A tryptophan projected from one of the target's helices, in a site where aromatic and aliphatic side chains lay alongside arginines and glutamates. The target was a DUF3958 domain-containing protein, possibly represented here by only one domain, and the binder was a 91-residue minibinder that faced it with two helices. All structures and effects described here were computed, with each design assessed at its predicted interface, and none was measured.

Target sequence: MSQEIEKRISQCNQKLRNIFEEQNENRIALQNQERAEVSFHEWKNRSNRLFNRILETWHGDKEVFHLFTNMRQEIGQYERKLTFELENEKETLLKEKRHLSEKENDLSYEQQQLQREANT

Starting binder sequence: MKKKEIKEKIKVIVLILGKLNILFIEIAAIKIKKSMKNHDDDDDDDPFDDDPEKKLEEIIDSANEFADERFDYVEDAIDEVEDMIEEEDEE

A script chose the edits. Each step altered the incumbent, the best design up to that point, and was compared with it.

## Step 1: positions 21, 35 and 64

The binder edits N21->K/S35->R/N64->I were expected to reduce affinity sharply. In the first helix, N21 had rested against target W43 and I75 and hydrogen-bonded to S47, while S35 had no stable partner. In the second helix, N64 had hydrogen-bonded to target S39. The variant could not be placed reliably on the target, and this step alone could not apportion the loss among its edits.

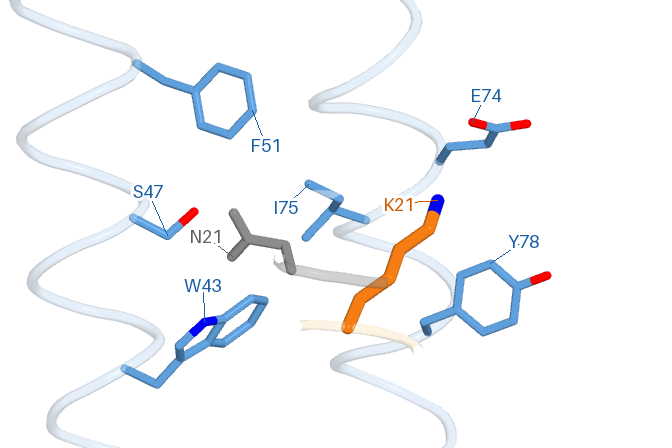
N21->K is shown near target W43, S47, F51 and I75, with the old side chain in gray, the new one in orange and target residues in blue. Each close-up shows one of several predicted models, with close polar atoms joined by dashes; the description keeps to bonds found in a majority of the models.

## Step 2: position 21

On its own, N21->K was also expected to cause a large fall in affinity. Again no dependable binding arrangement emerged. Asparagine can offer a short-range hydrogen bond to target S47 while fitting beside W43 and I75. Lysine is longer and charged, and probably could not be accommodated in this largely nonpolar setting.

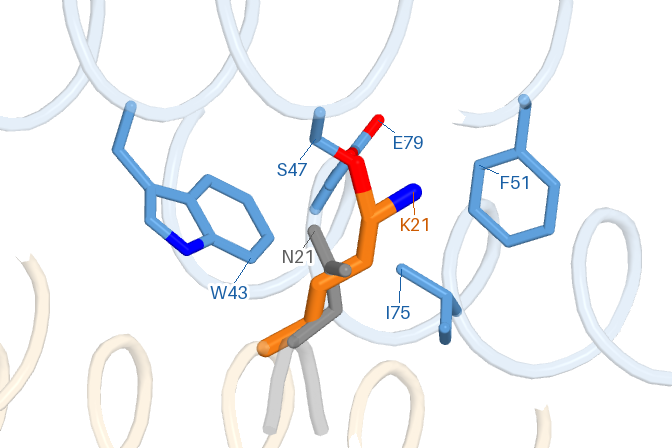
N21->K is shown with target W43, S47, F51, I75 and E79.

## Step 3: position 45

D45->H was expected to leave affinity essentially unchanged. The position lay in the binder's acidic loop, where neither aspartate nor histidine touched the target consistently, which plausibly explained the indifference. The edit was not kept.

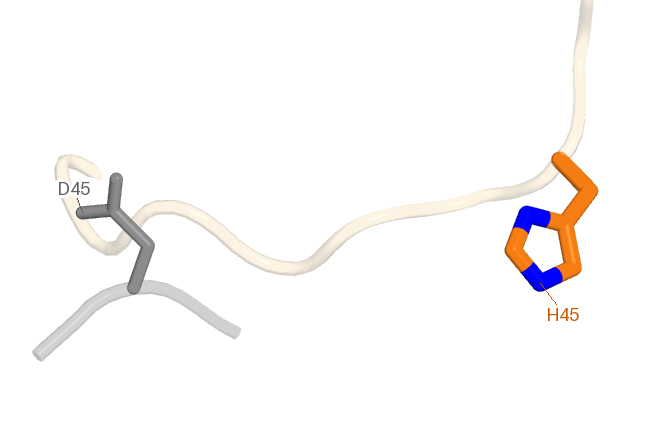
D45->H is shown with the old binder laid onto the new pose and no target residue near enough to draw.

## Step 4: position 71

Little change in affinity was expected from F71->W. From the binder's second helix, both rings lay against target W43, R46, S47 and L50. Elsewhere, binder E53 lost its contact with target I28, and binder D68 its salt bridge to R46. The site apparently had room for the larger indole but offered no net reward for it, and phenylalanine stayed.

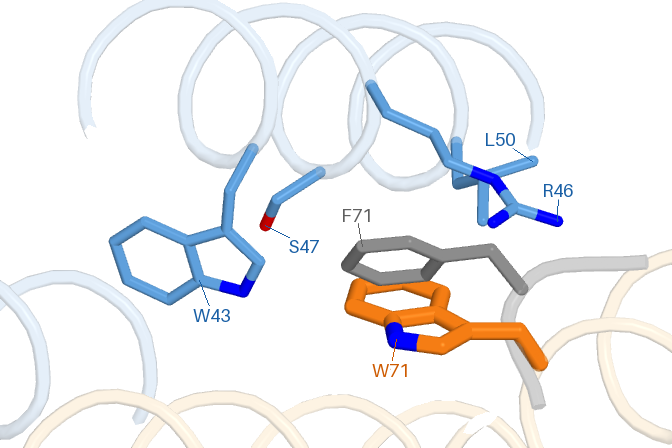
F71->W is shown with target W43, R46, S47 and L50.

## Step 5: position 81

V81->I was expected to reduce affinity. The valine, in the binder's second helix, had only grazed target T57, and with isoleucine the position of the binder became uncertain. One extra methylene may have crowded a tight spot, although so marginal a contact explained little.

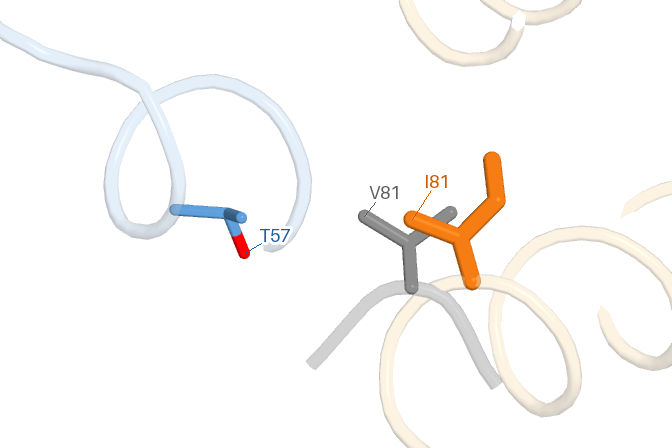
V81->I is shown beside target T57.

## Step 6: position 85

For I85->S, the expectation was reduced affinity. Near the end of the binder's second helix, I85 had leaned on target W58, and the serine variant yielded no trustworthy complex. A small hydroxyl-bearing side chain covers little of an indole ring, so the loss of hydrophobic cover was a likely cause.

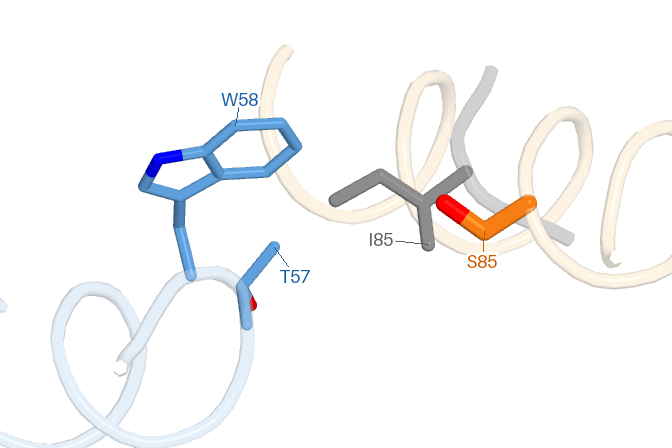
I85->S is shown with target T57 and W58, the variant laid onto the earlier design's pose.

## Step 7: positions 21, 25 and 57

Together, N21->K/I25->N/E57->Q were expected to lower affinity. Besides repeating the lysine edit, the set put a polar amide in place of binder I25, which had nestled among target W43, Y78, E79 and L82. It also removed the charge with which binder E57 had paired with target R35. No reliable placement was found. Since N21->K was harmful alone, little could be inferred about the other edits.

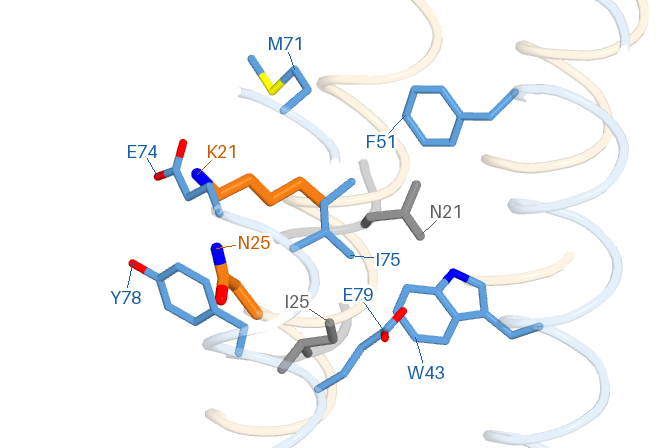
I25->N and N21->K are shown near target W43, I75, Y78 and E79, the variant laid onto the earlier design's pose.

## Step 8: positions 24, 50 and 67

F24->Y/D50->K/A67->I were expected to enhance affinity greatly. Binder F24 had touched target W43. Tyrosine kept that contact, reached F40 and used its hydroxyl to hydrogen-bond to the backbone of target S39. On the second helix, A67 had made no lasting contact, whereas the longer isoleucine met W43. Binder position 50, in the loop, stayed clear of the target with either charge.

Binder N21 also gained a hydrogen bond to W43, while binder E53 lost touch with target I28 and binder E75 lost its salt bridge to R46. Fuller enclosure of W43 was a plausible source of the gain, but no edit was tested separately. All three were carried forward in the new incumbent.

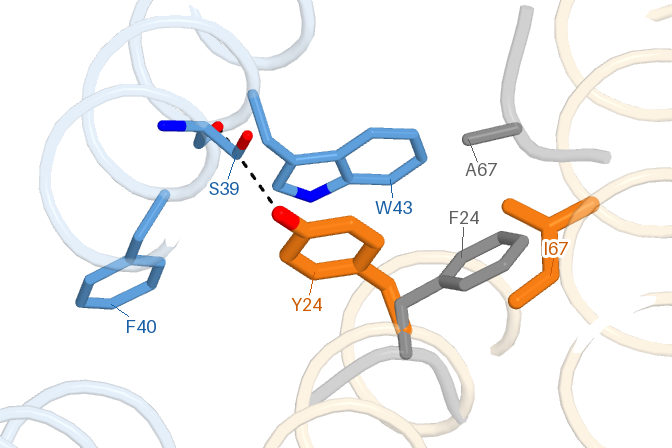
F24->Y and A67->I are shown with target S39, F40 and W43.

## Step 9: position 74

A steep drop in affinity was expected from V74->A. The valine, in the binder's second helix, had brushed target L50, and alanine no longer reached it, although binder I10 gained a contact with target V64. These small changes hardly accounted for the size of the effect. Valine may also have supported the packing between the binder's own helices.

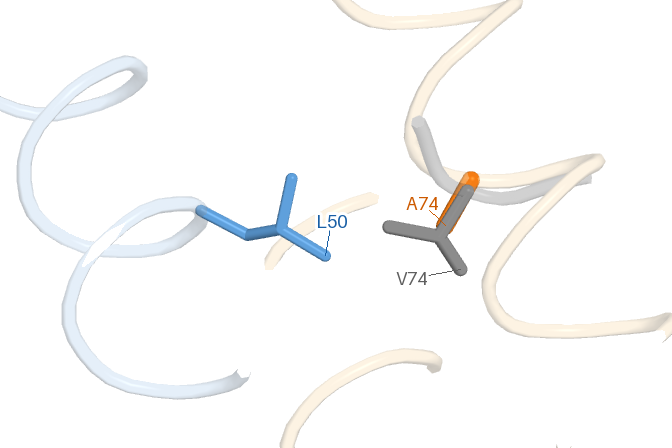
V74->A is shown beside target L50.

## Step 10: position 25

I25->D was expected to reduce affinity severely. In the incumbent, binder I25 sat against target Y78, E79 and L82, and with aspartate the complex could not be modelled with confidence. The edit probably carried a double cost, removing nonpolar surface from Y78 and L82 while bringing a negative charge close to E79.

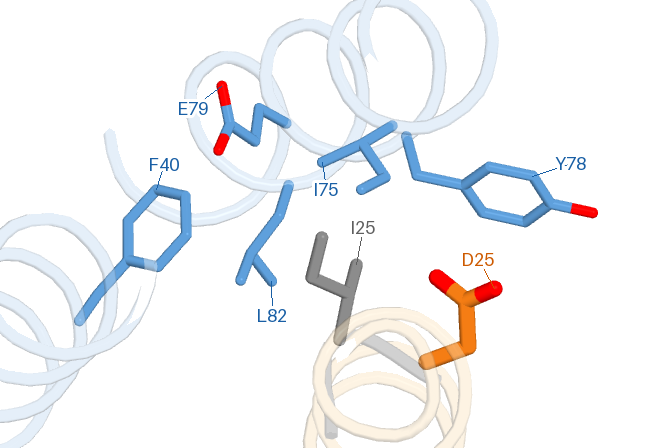
I25->D is shown near target I75, Y78, E79 and L82, the variant laid onto the earlier design's pose.

## Step 11: positions 31, 35 and 68

With K31->L/S35->R/D68->N, affinity was expected to fall substantially. Binder position 31 had no steady partner before or after. S35 had just reached target E89, and arginine made only glancing contacts with Q33, E89 and L93. Binder D68 exchanged its salt bridge to target R46 for hydrogen bonds through the neutral asparagine.

Elsewhere, binder I67 lost contact with target W43 and binder E26 with Y78. New contacts joined binder I25, E53 and E57 to target W43, N32 and R35, respectively, but evidently did not compensate. No single edit could be blamed from this step.

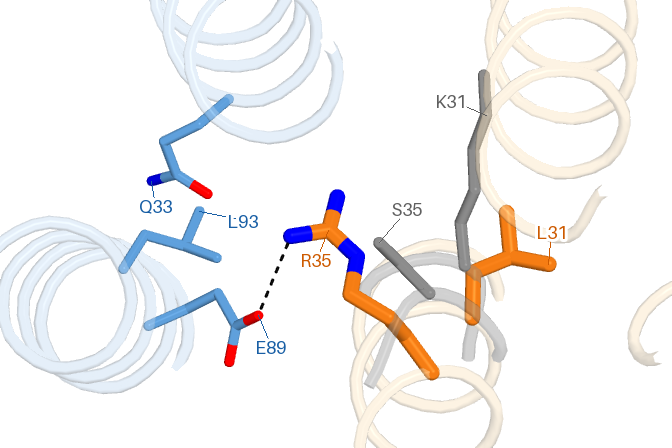
S35->R and K31->L are shown with target Q33, E89 and L93.

## Step 12: position 78

I78->E was expected to bring a large reduction in affinity. From the binder's second helix, I78 had covered target L50, R53 and I54, and the glutamate variant had no well-defined placement. Although R53 offered a possible charge partner, the cost of burying a carboxylate against leucine and isoleucine presumably dominated.

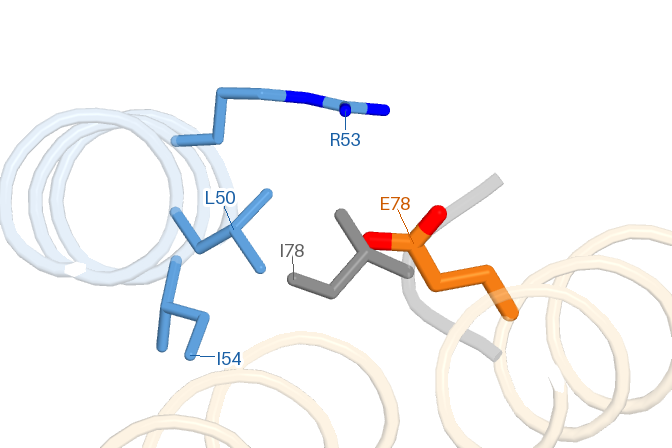
I78->E is shown with target L50, R53 and I54, the variant laid onto the earlier design's pose.

## Step 13: positions 35, 44 and 68

The combination S35->R/D44->P/D68->N was expected to weaken affinity considerably. This time binder R35 hydrogen-bonded to target Q33, and binder N68 held no steady contact in place of the salt bridge to R46. Binder E75 regained its own bridge to that arginine, and loop position 44 remained out of contact. Losing the charge at position 68 may have mattered both here and in step 11, but the arginine edit accompanied it each time.

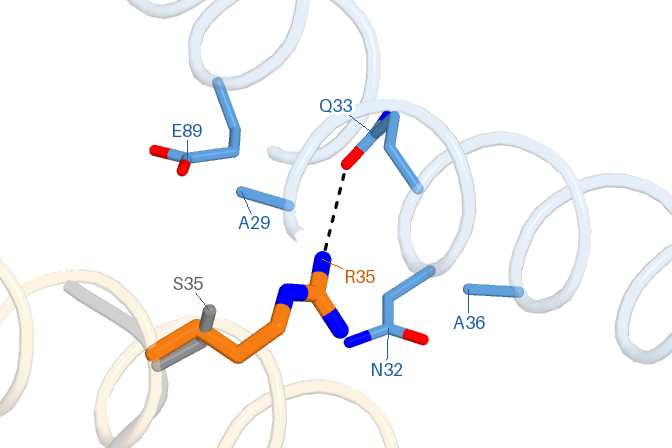
S35->R is shown with target N32, Q33, A36 and E89.

## Step 14: position 6

I6->A was expected to enhance affinity. Near the start of the binder's first helix, alanine still touched target W58, as isoleucine had. Binder I10 gained contacts with target I54 and V64, while binder K3, I13 and I78 lost theirs with target W58, I54 and R53, respectively. The smaller side chain may have let the helix settle differently over W58, drawing I10 into the hydrophobic patch. This variant became the incumbent.

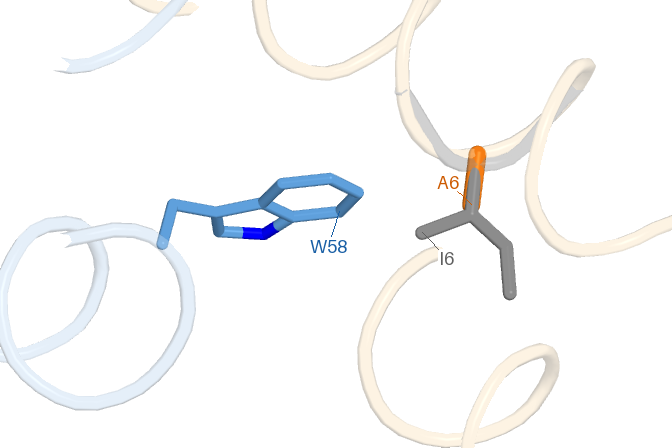
I6->A is shown against target W58.

## Step 15: position 31

Taken alone, K31->L was expected to reduce affinity markedly. Neither side chain at this first-helix position engaged the target steadily, and the only contact lost was between binder I32 and target E89. The contacts therefore left the result largely unexplained. An indirect effect on the binder's conformation or charge balance was possible.

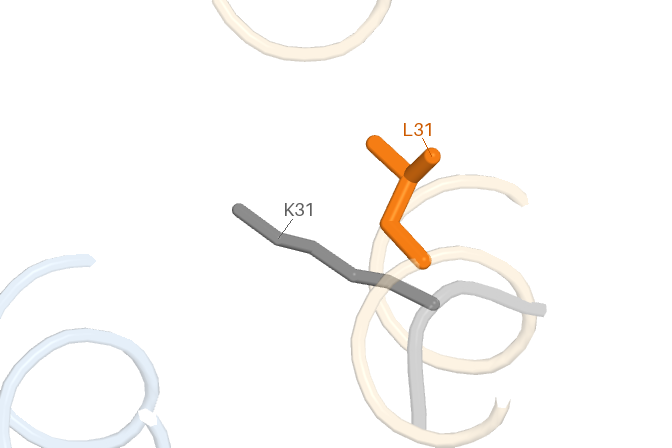
K31->L is shown with no target residue close enough to draw.

## Step 16: positions 31, 64 and 86

Lower affinity was expected for K31->L/N64->I/E86->A. None of these binder positions had a persistent target contact in either the incumbent or the variant, so the interface gave no direct explanation. The decline was milder than with K31->L alone, but the two second-helix edits could not be assessed individually.

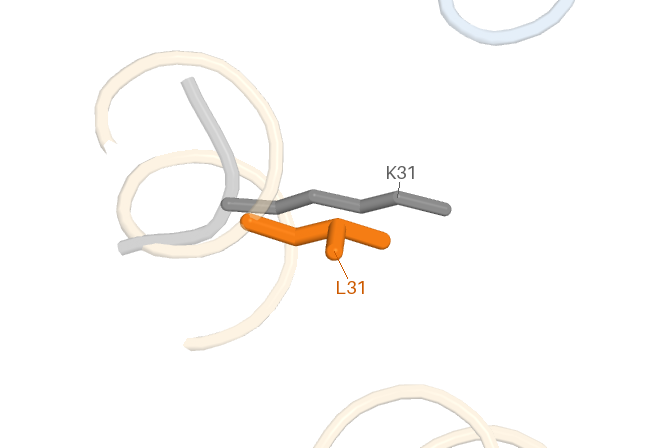
K31->L is shown without target residues, none lying within drawing range.

## Step 17: positions 10, 31 and 44

I10->L/K31->L/D44->P were expected to cut affinity heavily. Leucine at binder position 10 met the same target residues as isoleucine, namely I54, W58 and V64, and the other two positions stayed out of contact. Binder E75 recovered its salt bridge to target R46, and binder E26 lost contact with Y78. K31->L alone had produced a similarly large decline, so the result was no clear verdict on leucine at position 10.

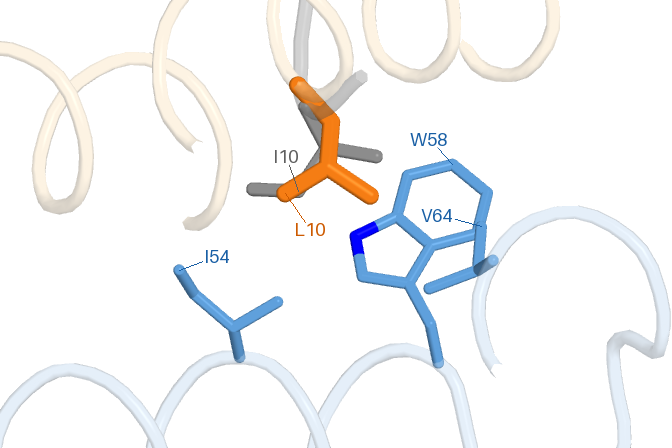
I10->L is shown with target I54, W58 and V64.

## Step 18: positions 7, 34 and 78

For K7->Y/K34->L/I78->E, a major loss of affinity was expected. Binder K7 had lain along target W58 and V64 and formed salt bridges with D61 and E63, a charge pairing that tyrosine cannot provide. Binder K34 had no regular partner, and I78 had covered target L50 and I54. The variant could not be positioned with any certainty. Because I78->E had already been damaging alone, the cost of replacing either lysine remained unknown.

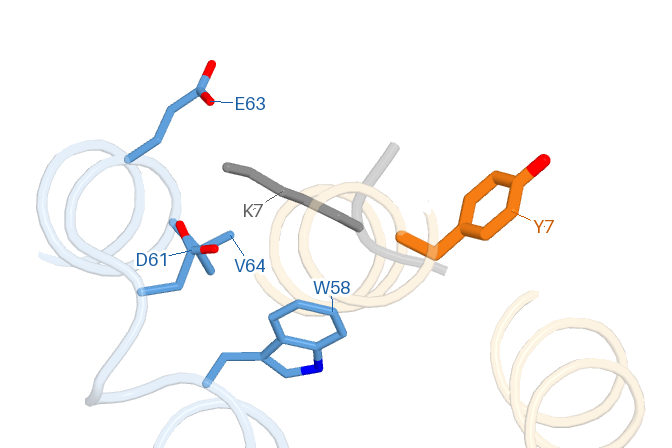
K7->Y is shown with target W58, D61, E63 and V64, the variant laid onto the earlier design's pose.

## The resulting design

The best design was the incumbent from step 14, carrying I6->A/F24->Y/D50->K/A67->I. Its interface was predicted with confidence, and its affinity was expected to be greatly enhanced over that of the starting binder.

Final binder sequence: MKKKEAKEKIKVIVLILGKLNILYIEIAAIKIKKSMKNHDDDDDDDPFDKDPEKKLEEIIDSANEFIDERFDYVEDAIDEVEDMIEEEDEE

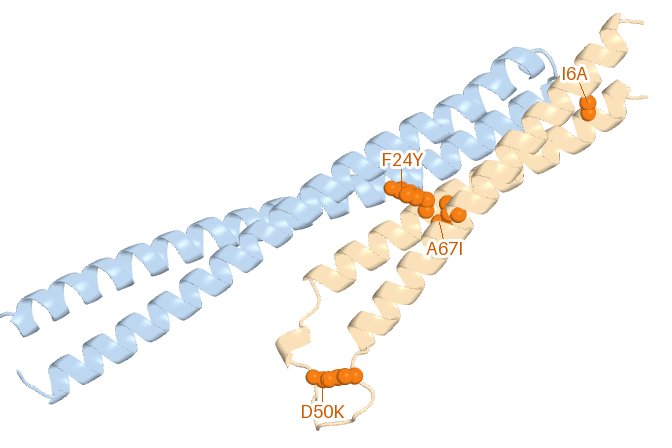
The final complex is shown with the target in pale blue, the binder in pale orange and side chains that differ from the start as orange spheres.

## What the predictions favored

The predictions favored a binder that covered both target tryptophans. Around W43, the best design used a hydrogen-bonding asparagine at binder position 21, tyrosine at 24, isoleucine at 67 and an aromatic ring at 71, where phenylalanine and tryptophan fared alike. The tyrosine and isoleucine were supported only as part of a set. Around W58, the preference was for a small alanine at binder position 6 and hydrophobic isoleucine at 85, with I10 lying alongside.

The remaining hydrophobic surface called for aliphatic side chains, notably binder I78 against target L50 and I54, and binder I25 against Y78 and L82. Valine was preferred to alanine at binder position 74 and to isoleucine at 81. Complementary charges bordered this core, with binder K7 and K11 facing the acidic patch of target D61 and E63, binder D68 and D72 facing R46, and binder E75, D79 and E82 facing R53. None of these salt bridges was tested by a lone edit at its position.

The predictions argued most clearly against lysine at binder position 21, acidic residues at 25 or 78, alanine at 74 and leucine at 31, even though position 31 made no steady contact with the target.